Target, an SH3 domain-containing protein from Streptomyces (possibly one domain of it): MKFTKRISAVAATTALLAGLGGTVGATSASAAGPCDRPSVTNNSSAYGYFLGDYHLKTAPAAECGNVASVKKGAKFYVWCAVENYYGHVWVYGRLDGTNTKGWESGDNVSYESGSLKHC

Starting binder, a 122-residue nanobody (VHH): EVQLLESGGGEVQPGGSLRLSCAASGFFIILFPMSWYRQAPGKQREWVSTINFNEKTEYAESVKGRFTISRDNAKNTLYLQMSSLRAEDTAVYYCAKTKGGRYDSAGGVDSWGQGTLVTVKP

Co-folded model of the target and the binder:
């Protein structure tokens, strides 16, 4: 599913924690925002194929910058996974045949054998 | 394609133990909340247990303390260790993949396995 990146800035009860620098209350989490970039490690030889036409992102959320366009059926080597700012699972990996690396929603890839770990 | 294949069911005496397995393919189980459900003859399918991305586990009250959900992300396999089995635990047990995106498992079941039968003899 995942109709699209309708994941706009969500104004939850913790809207102050959207990673915007407007609040002091974000304490140690003030560095955390939807486009804050987690550390990554290539922890696996896992791979999958994109289920549609998407963009690889610079960080694990749809609102973040684009690295590349990807086509349905393109092969993606999946390195590790995180839970993003919104509680959604995203993966980091590399496009087959390129050095292009980026983030994609976990829902947007059909996965094959191999193991995948937390980043 | 997503596939879930349960095994490990069988006949057991009251008070006995069984471990159910669910081999997953087409997705990595680490990425989604994974659950066990069960359906006794003539009853509706009921939730048993869930494990989420952060390894947090939850259990139905009827099995709490007797069943343990776990998974091996390297083998892409979900487990249910059942102990202190009772006649009322007799059911077909189903492995379930829930929809991603939320770790509270509120997204509902996306895919079901075929089930494995557990029979606890009276």
């Amino acid at each position: 599913m995942k109709f699209t990146k309708r994941i706009s800035a969500v104004a939850a009860t913790t809207a102050l924690l959207a990673g915007l620098g407007g609040t002091v209350g974000a304490t140690s989490a003030s560095a955390a925002g939807p486009c804050d970039r987690p550390s990554v490690t290539n922890n696996s030889s896992a791979y999958g194929y994109f289920l549609g036409d998407y963009h690889l992102k610079t960080a694990p959320a749809a609102e973040c910058g684009n690295v590349a366009s990807v086509k349905k059926g393109a092969k993606f080597y999946v390195w590790c996974a995180v839970e993003n700012y919104y509680g959604h699972v995203w993966v980091y990996g590399r496009l087959d045949g390129t050095n292009t690396k980026g983030w994609e929603s976990g829902d947007n890839v059909s996965y094959e054998s191999g193991s995948l770990k937390h980043c | 394609e997503v596939q879930l294949l349960e095994s490990g069911g069988g006949e057991v005496q009251p008070g006995g133990s069984l471990r159910l397995s669910c081999a997953a393919s087409g997705f990595f189980i680490i990425l989604f909340p994974m659950s066990w459900y069960r359906q006794a003859p003539g009853k509706q399918r009921e939730w048993v247990s869930t494990i989420n991305f952060n390894e947090k586990t939850e259990y139905a009250e009827s099995v709490k303390g007797r069943f343990t959900i776990s998974r091996d992300n390297a083998k892409n396999t979900l487990y249910l260790q059942m102990s202190s089995l009772r006649a009322e635990d007799t059911a077909v047990y189903y492995c379930a993949k829930t929809k991603g995106g939320r770790y509270d498992s509120a997204g509902g079941v996306d895919s079901w396995g075929q089930g494995t039968l557990v029979t606890v003899k009276p």

The site includes a largely hydrophobic patch on the target's strands (V78, A81, V82, V89), the acidic target residues E83 and D107, and a target loop bearing Y111, L116, K117 and H118. The starting binder meets it mostly through CDR1 (G26, F28, I30, L31) and CDR2 (F53, N54).

Every structure here is computed, and each verdict on binding comes from assessing a predicted interface, with nothing measured. Numbering runs sequentially along each chain and follows no antibody scheme. Mutations are always in the binder, and each design is built on and compared with the parent sequence, the best one so far.

## Design 1: positions 102 and 103

Q: What does R102→L + Y103→E do?

A: Predicted affinity holds about level, so the parent sequence stays. In CDR3, R102 only grazes target Y86, G87 and H88, and leucine still brushes the latter two. Y103 rests against target E83, whereas glutamate just skims target K2 and Y86. The tyrosine contact appears dispensable, unless the two mutations offset each other.

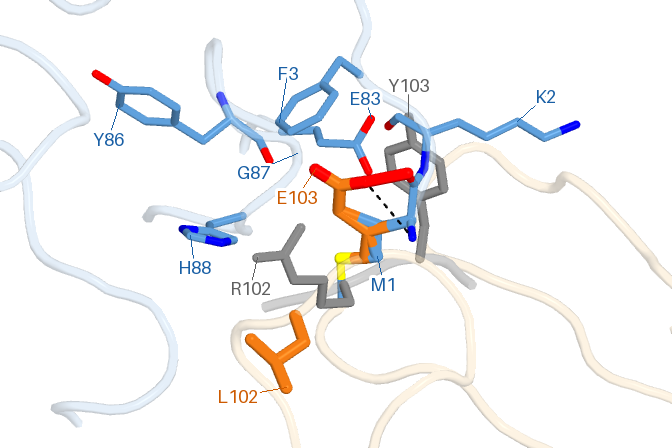
R102→L + Y103→E near target K2, E83, Y86, G87 and H88, with old side chains gray, new ones orange and target residues blue. In every panel, a dashed line is a polar contact in that particular model; the text follows the consensus of the predictions, so the two can differ.

## Design 2: positions 58 and 102

Q: How does E58→M + R102→K fare?

A: It comes out ahead in the prediction and becomes the parent sequence. Position 58, in CDR2, has no lasting target contact with either side chain, and lysine gives up arginine's faint contacts with target Y86, G87 and H88. The contacts do not explain the gain, and neither mutation can be credited alone.

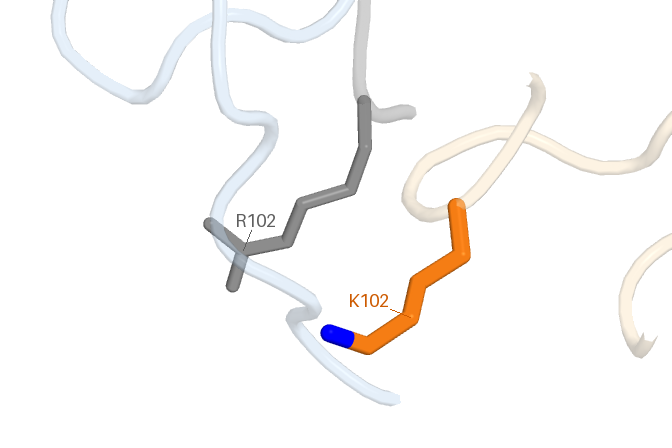
R102→K, with the old binder laid onto the new pose and no target residue near enough to draw.

## Design 3: position 30

Q: What follows from I30→N?

A: Predicted affinity falls sharply, and the mutation is dropped. In CDR1, I30 lies against target L116, K117 and H118; with asparagine, the binder cannot be placed reliably. Isoleucine can cover leucine and the nonpolar parts of lysine and histidine, a job that probably suits a polar amide poorly.

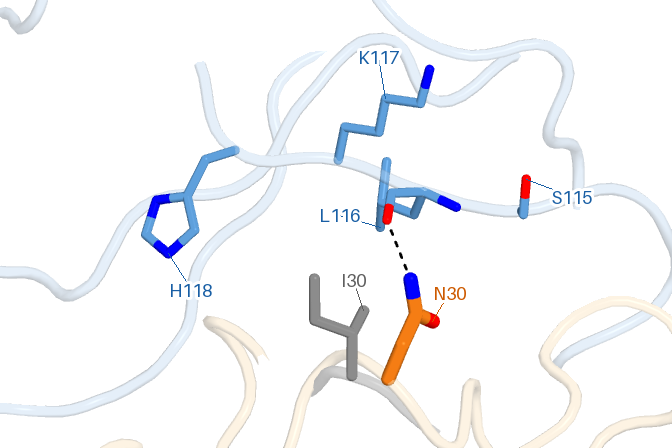
I30→N beside target S115, L116, K117 and H118.

## Design 4: positions 31, 53 and 103

Q: What is the effect of L31→I + F53→H + Y103→I?

A: This design is far less likely to bind, by the model, and is set aside. In the parent sequence, L31 meets target V89, V91, G106 and L116, while F53 covers target A81, V82, E83, V89 and H118 and hydrogen-bonds to that histidine through its backbone. Y103 has no stable contact by now. The variant has no dependable pose. A smaller, more polar ring at 53 or altered branching at 31 could spoil the hydrophobic fit, but the effects cannot be separated.

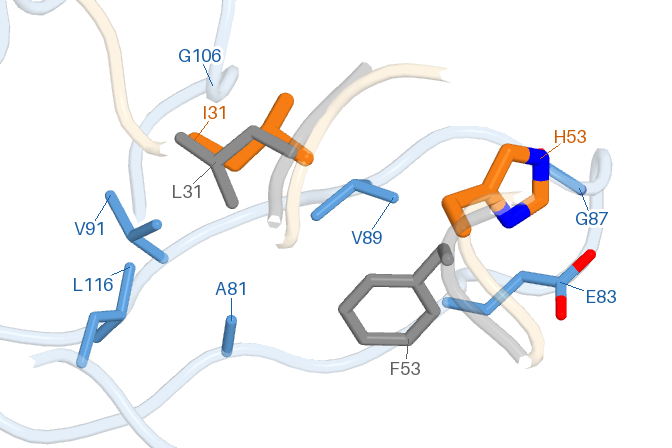
F53→H + L31→I among target A81, E83, V89, V91, G106 and L116.

## Design 5: positions 26 and 28

Q: How does G26→S + F28→I compare with the parent sequence?

A: The pair is predicted to impair binding severely and is not adopted. G26 forms a backbone-to-backbone hydrogen bond with target Y111, and F28 nestles among target A46, V78, S110, Y111 and L116. After these CDR1 mutations, no trustworthy arrangement emerges. Isoleucine may fail to fill the ring's space, though this design alone cannot assign blame.

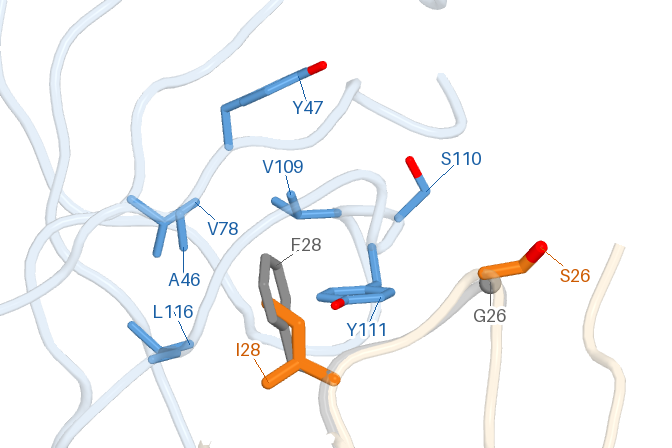
F28→I + G26→S laid onto the earlier pose, with target A46, V78, S110, Y111 and L116.

## Design 6: position 28

Q: What happens with F28→S?

A: It lands far behind in the prediction, so F28 stays. The ring's contacts with target A46, V78, S110, Y111 and L116 give way to an uncertain placement of the whole binder. Small, polar serine presumably leaves this mostly nonpolar surface uncovered.

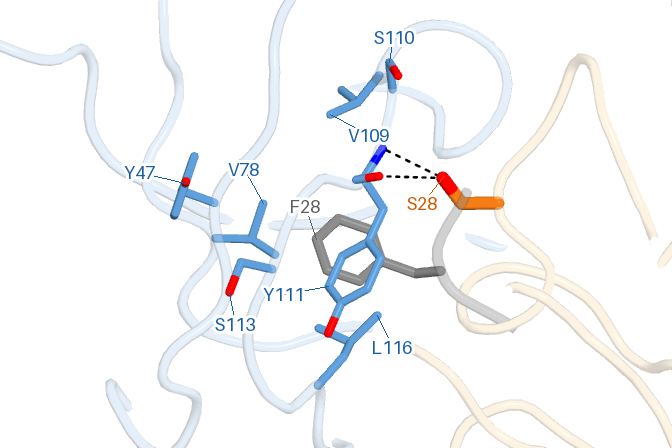
F28→S facing target Y47, V78, S110, Y111 and L116.

## Design 7: positions 33 and 102

Q: What does P33→Y + K102→Q do?

A: Predicted affinity falls, and neither mutation is kept. Neither original residue holds onto the target. In a shifted pose, Y33 brushes target I7 and E83, and Q102 leans on target F3, outside the main site. Losing proline might loosen CDR1, but the new contacts do not account for the decline.

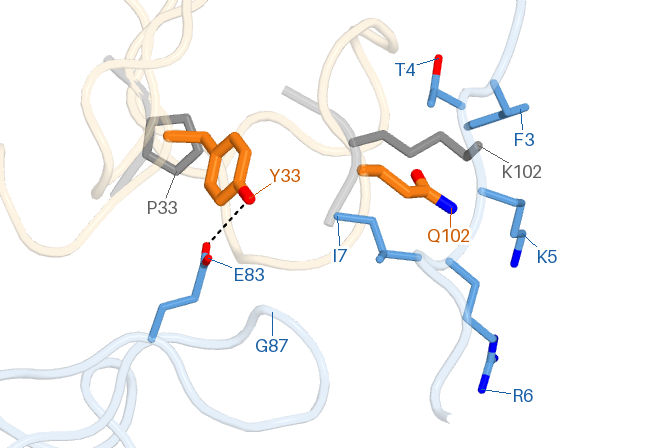
K102→Q + P33→Y near target F3, I7, E83 and G87.

## Design 8: position 26

Q: How does G26→S fare alone?

A: It is predicted to improve binding and joins the parent sequence. Serine makes the same backbone hydrogen bond to target Y111 as glycine, so no new contact explains the gain. Being less flexible, it may help hold the loop in shape. The result also points to F28→I as the likely problem in design 5.

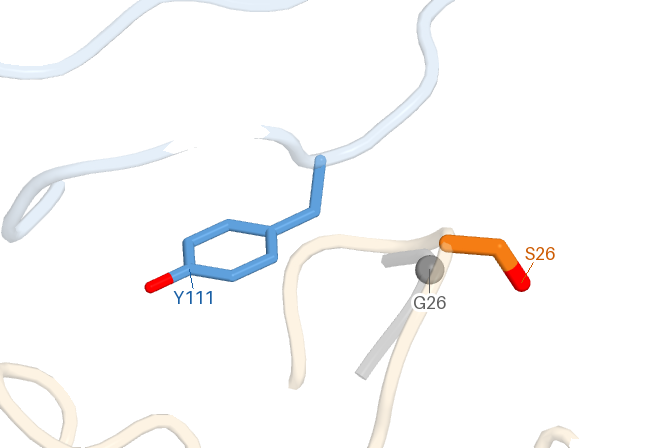
G26→S beside target Y111.

## Design 9: position 26

Q: What follows from S26→D?

A: Predicted affinity drops steeply, so serine remains. The backbone bond to target Y111 survives, leaving the loss unexplained by contacts. One possibility is that aspartate's charge is costly to shield from water here, a cost that glycine and serine avoid.

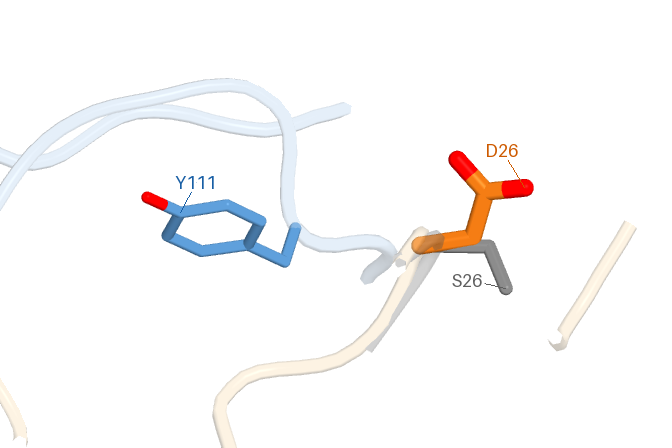
S26→D next to target Y111.

## Design 10: positions 26, 56 and 101

Q: What is the effect of S26→G + K56→R + G101→N?

A: The design comes out behind in the prediction and is discarded. G101 only skims target G87 and H88, whereas N101 hydrogen-bonds to target E83; position 56 stays clear of the target. However, the binder moves, position 26 loses its bond to target Y111, and F28 leaves target V78 and S110. These losses plausibly outweigh the new bond, in keeping with the earlier preference for S26.

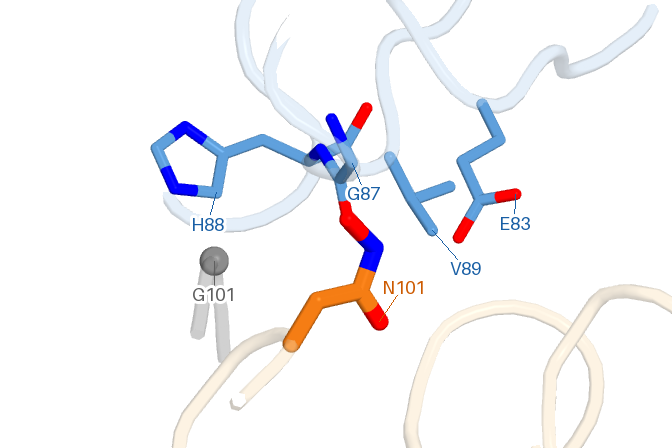
G101→N with target E83, G87, H88 and V89, the old binder laid onto the new pose.

## Design 11: positions 31, 32 and 54

Q: What happens with L31→V + F32→Y + N54→S?

A: Predicted affinity rises, and all three enter the parent sequence. The pose adjusts, with V31 keeping leucine's contacts to target V89 and G106 but releasing target V91 and L116. Y32 rests on target D107, as phenylalanine does, and adds a hydrogen bond to it. N54's hydrogen bond to target E83 dwindles to a glancing contact with serine. A tyrosine hydroxyl suits a carboxylate, making Y32 a plausible contributor, but no design isolates it.

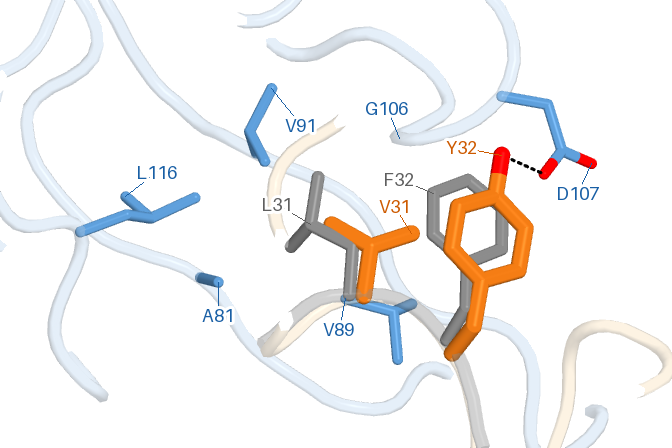
L31→V + F32→Y among target V89, V91, G106, D107 and L116.

## Design 12: positions 29, 58 and 98

Q: How does I29→V + M58→E + T98→A fare?

A: The prediction is essentially a tie, and the parent sequence stands. None of these positions, one in each CDR, engages the target consistently before or after, although the pose moves. Restoring E58 without evident cost suggests that methionine is not essential there.

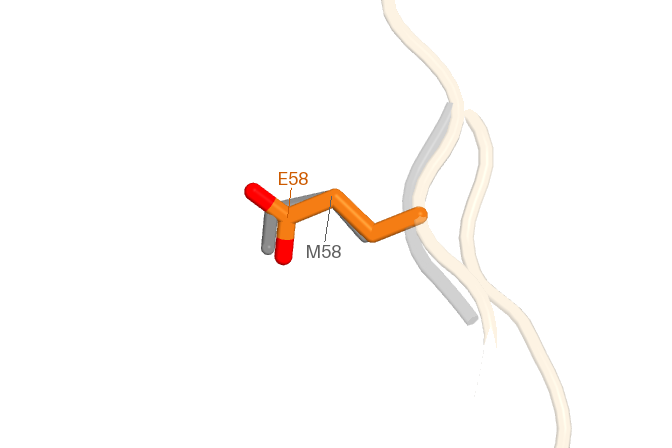
M58→E, with no target residue close enough to show.

## Design 13: position 29

Q: What does I29→V do alone?

A: Predicted affinity barely moves, and I29 is retained. Unlike its neighbors F28 and I30, this position makes no persistent target contact with either side chain. The binder shifts and Y32 loses its packing against target D107, apparently at little net cost.

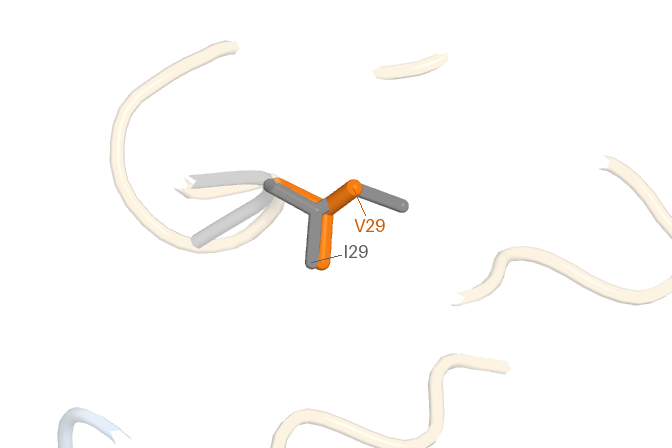
I29→V, with the old binder laid onto the new pose and no target residue within drawing range.

## Design 14: positions 32 and 53

Q: What follows from Y32→D + F53→M?

A: Binding is much less likely, by the model, and both are rejected. Aspartate replaces tyrosine's hydrogen bond and packing with a negative charge close to target D107, which probably repels it. M53 reaches the same target residues as F53 but lacks the backbone bond to target H118. Binder I30 and E55 also lose touch with that histidine, and S26 loses its bond to target Y111. Either mutation could contribute to the disruption.

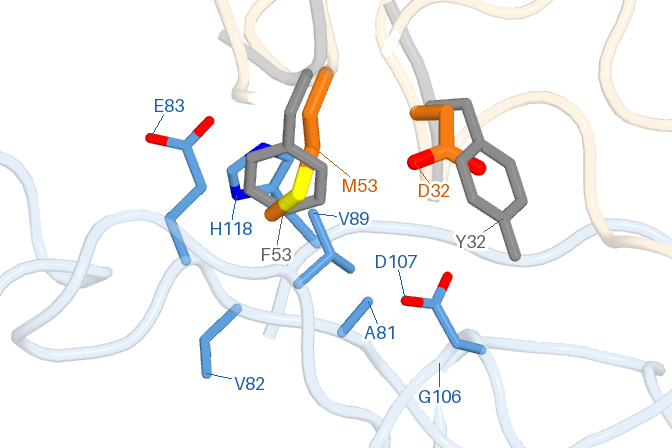
F53→M + Y32→D near target A81, V82, E83, V89, D107 and H118.

## Design 15: positions 30 and 102

Q: How does I30→P + K102→R compare with the parent sequence?

A: It trails far behind in the prediction and goes no further. I30 sits against target L116, K117 and H118, K102 has no regular partner, and the variant finds no convincing pose. Proline restricts the backbone and offers less nonpolar reach, making it the likelier cause, especially as the starting binder docks with R102.

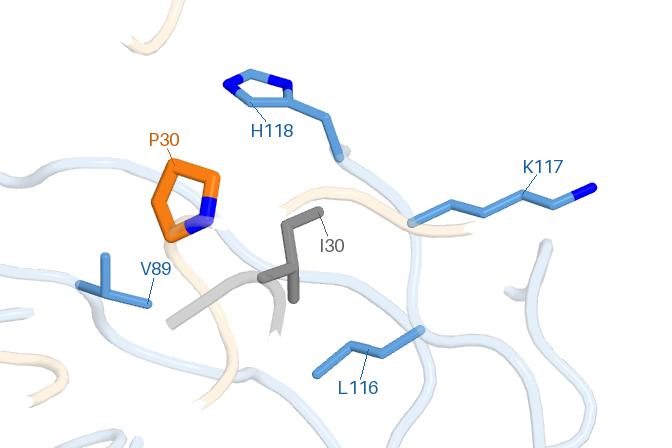
I30→P beside target V89, L116, K117 and H118.

## Design 16: positions 53 and 102

Q: What is the effect of F53→Y + K102→E?

A: The pair is predicted to impair binding greatly, leaving the parent sequence unchanged. Y53 keeps phenylalanine's contacts and adds hydrogen bonds to target H118 and the backbone of target A81 and V82. Meanwhile the binder moves, E55 parts from target H118, and position 102 remains unengaged. The added bonds leave the loss unexplained. Burying a hydroxyl may cost more than they repay, or the charge reversal at 102 may act at a distance.

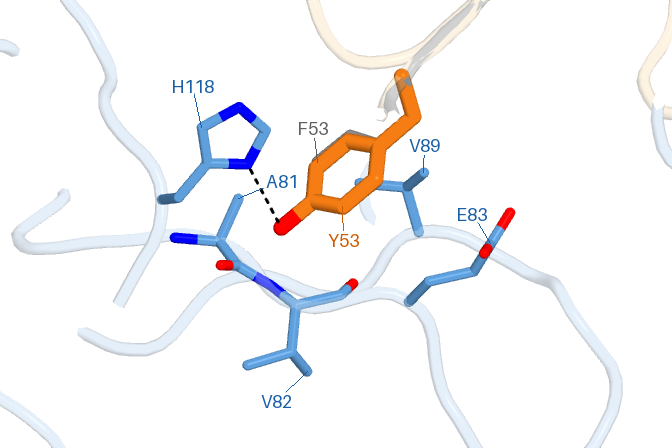
F53→Y with target A81, V82, E83, V89 and H118, the old binder laid onto the new pose.

## Design 17: position 105

Q: What happens with S105→D?

A: The design is about as likely to bind as before, by the model, so S105 stays. The pose changes, but neither side chain settles against the target. This CDR3 position probably tolerates charge because it remains in water.

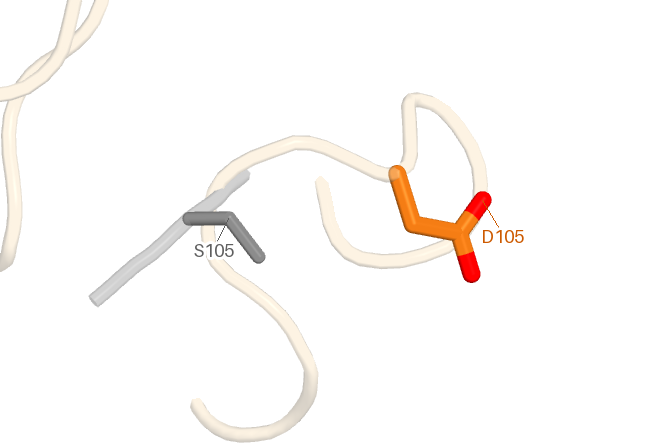
S105→D, with the old binder laid onto the new pose and no target residue near enough to appear.

## Design 18: positions 28 and 101

Q: What does F28→P + G101→N do?

A: Predicted affinity falls a long way, and neither is carried forward. F28 contacts target A46, V78, S110, Y111 and L116, while G101 merely grazes target E83 and G87. The variant cannot be positioned with confidence. Loss of the ring is the likelier cause, since F28→S also loses the pose whereas design 10 keeps one with N101.

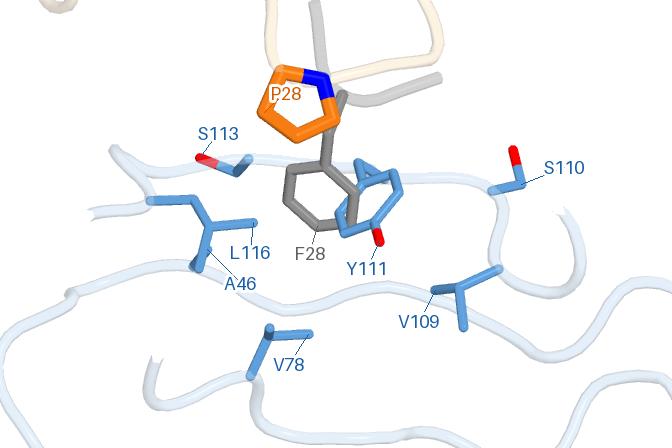
F28→P facing target A46, V78, S110, Y111 and L116.

## The best design and what the target wants

The best overall is design 11: EVQLLESGGGEVQPGGSLRLSCAASSFFIIVYPMSWYRQAPGKQREWVSTINFSEKTMYAESVKGRFTISRDNAKNTLYLQMSSLRAEDTAVYYCAKTKGGKYDSAGGVDSWGQGTLVTVKP

It carries G26→S + L31→V + F32→Y + N54→S + E58→M + R102→K and comes out far ahead of the start in the prediction, with an interface modelled at moderate confidence.

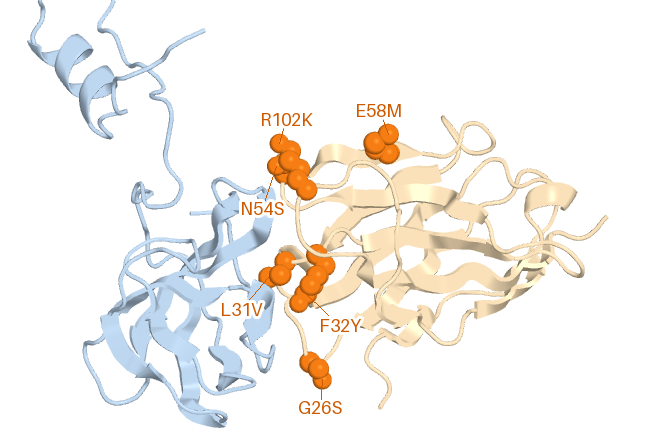
The whole final complex, with the target pale blue, the binder pale orange and side chains that differ from the start as orange spheres.

The predictions favor an interface carried by CDR1 and CDR2 around three hydrophobic side chains. These are aromatic F28 against target V78, Y111 and L116, aliphatic I30 along target L116 to H118, and F53 over target A81, V82 and V89. The case for phenylalanine at 53 is less direct, because its replacements all come with other mutations.

Around this core, they favor small, neutral serine at 26, whose backbone pairs with target Y111. They also favor, as a group with S54, compact V31 on target V89 and G106 and hydrogen-bonding Y32 at target D107. Binder E55 and framework N76 add contacts with target H118 and Y111, respectively, while CDR3 has little direct role.

By the same predictions, the things to avoid are loss of the ring at 28, asparagine or proline at 30, aspartate at 26 and, probably, negative charge at 32. Extra hydrogen bonds are a poor guide on their own, since designs that gain them can still fall in predicted affinity.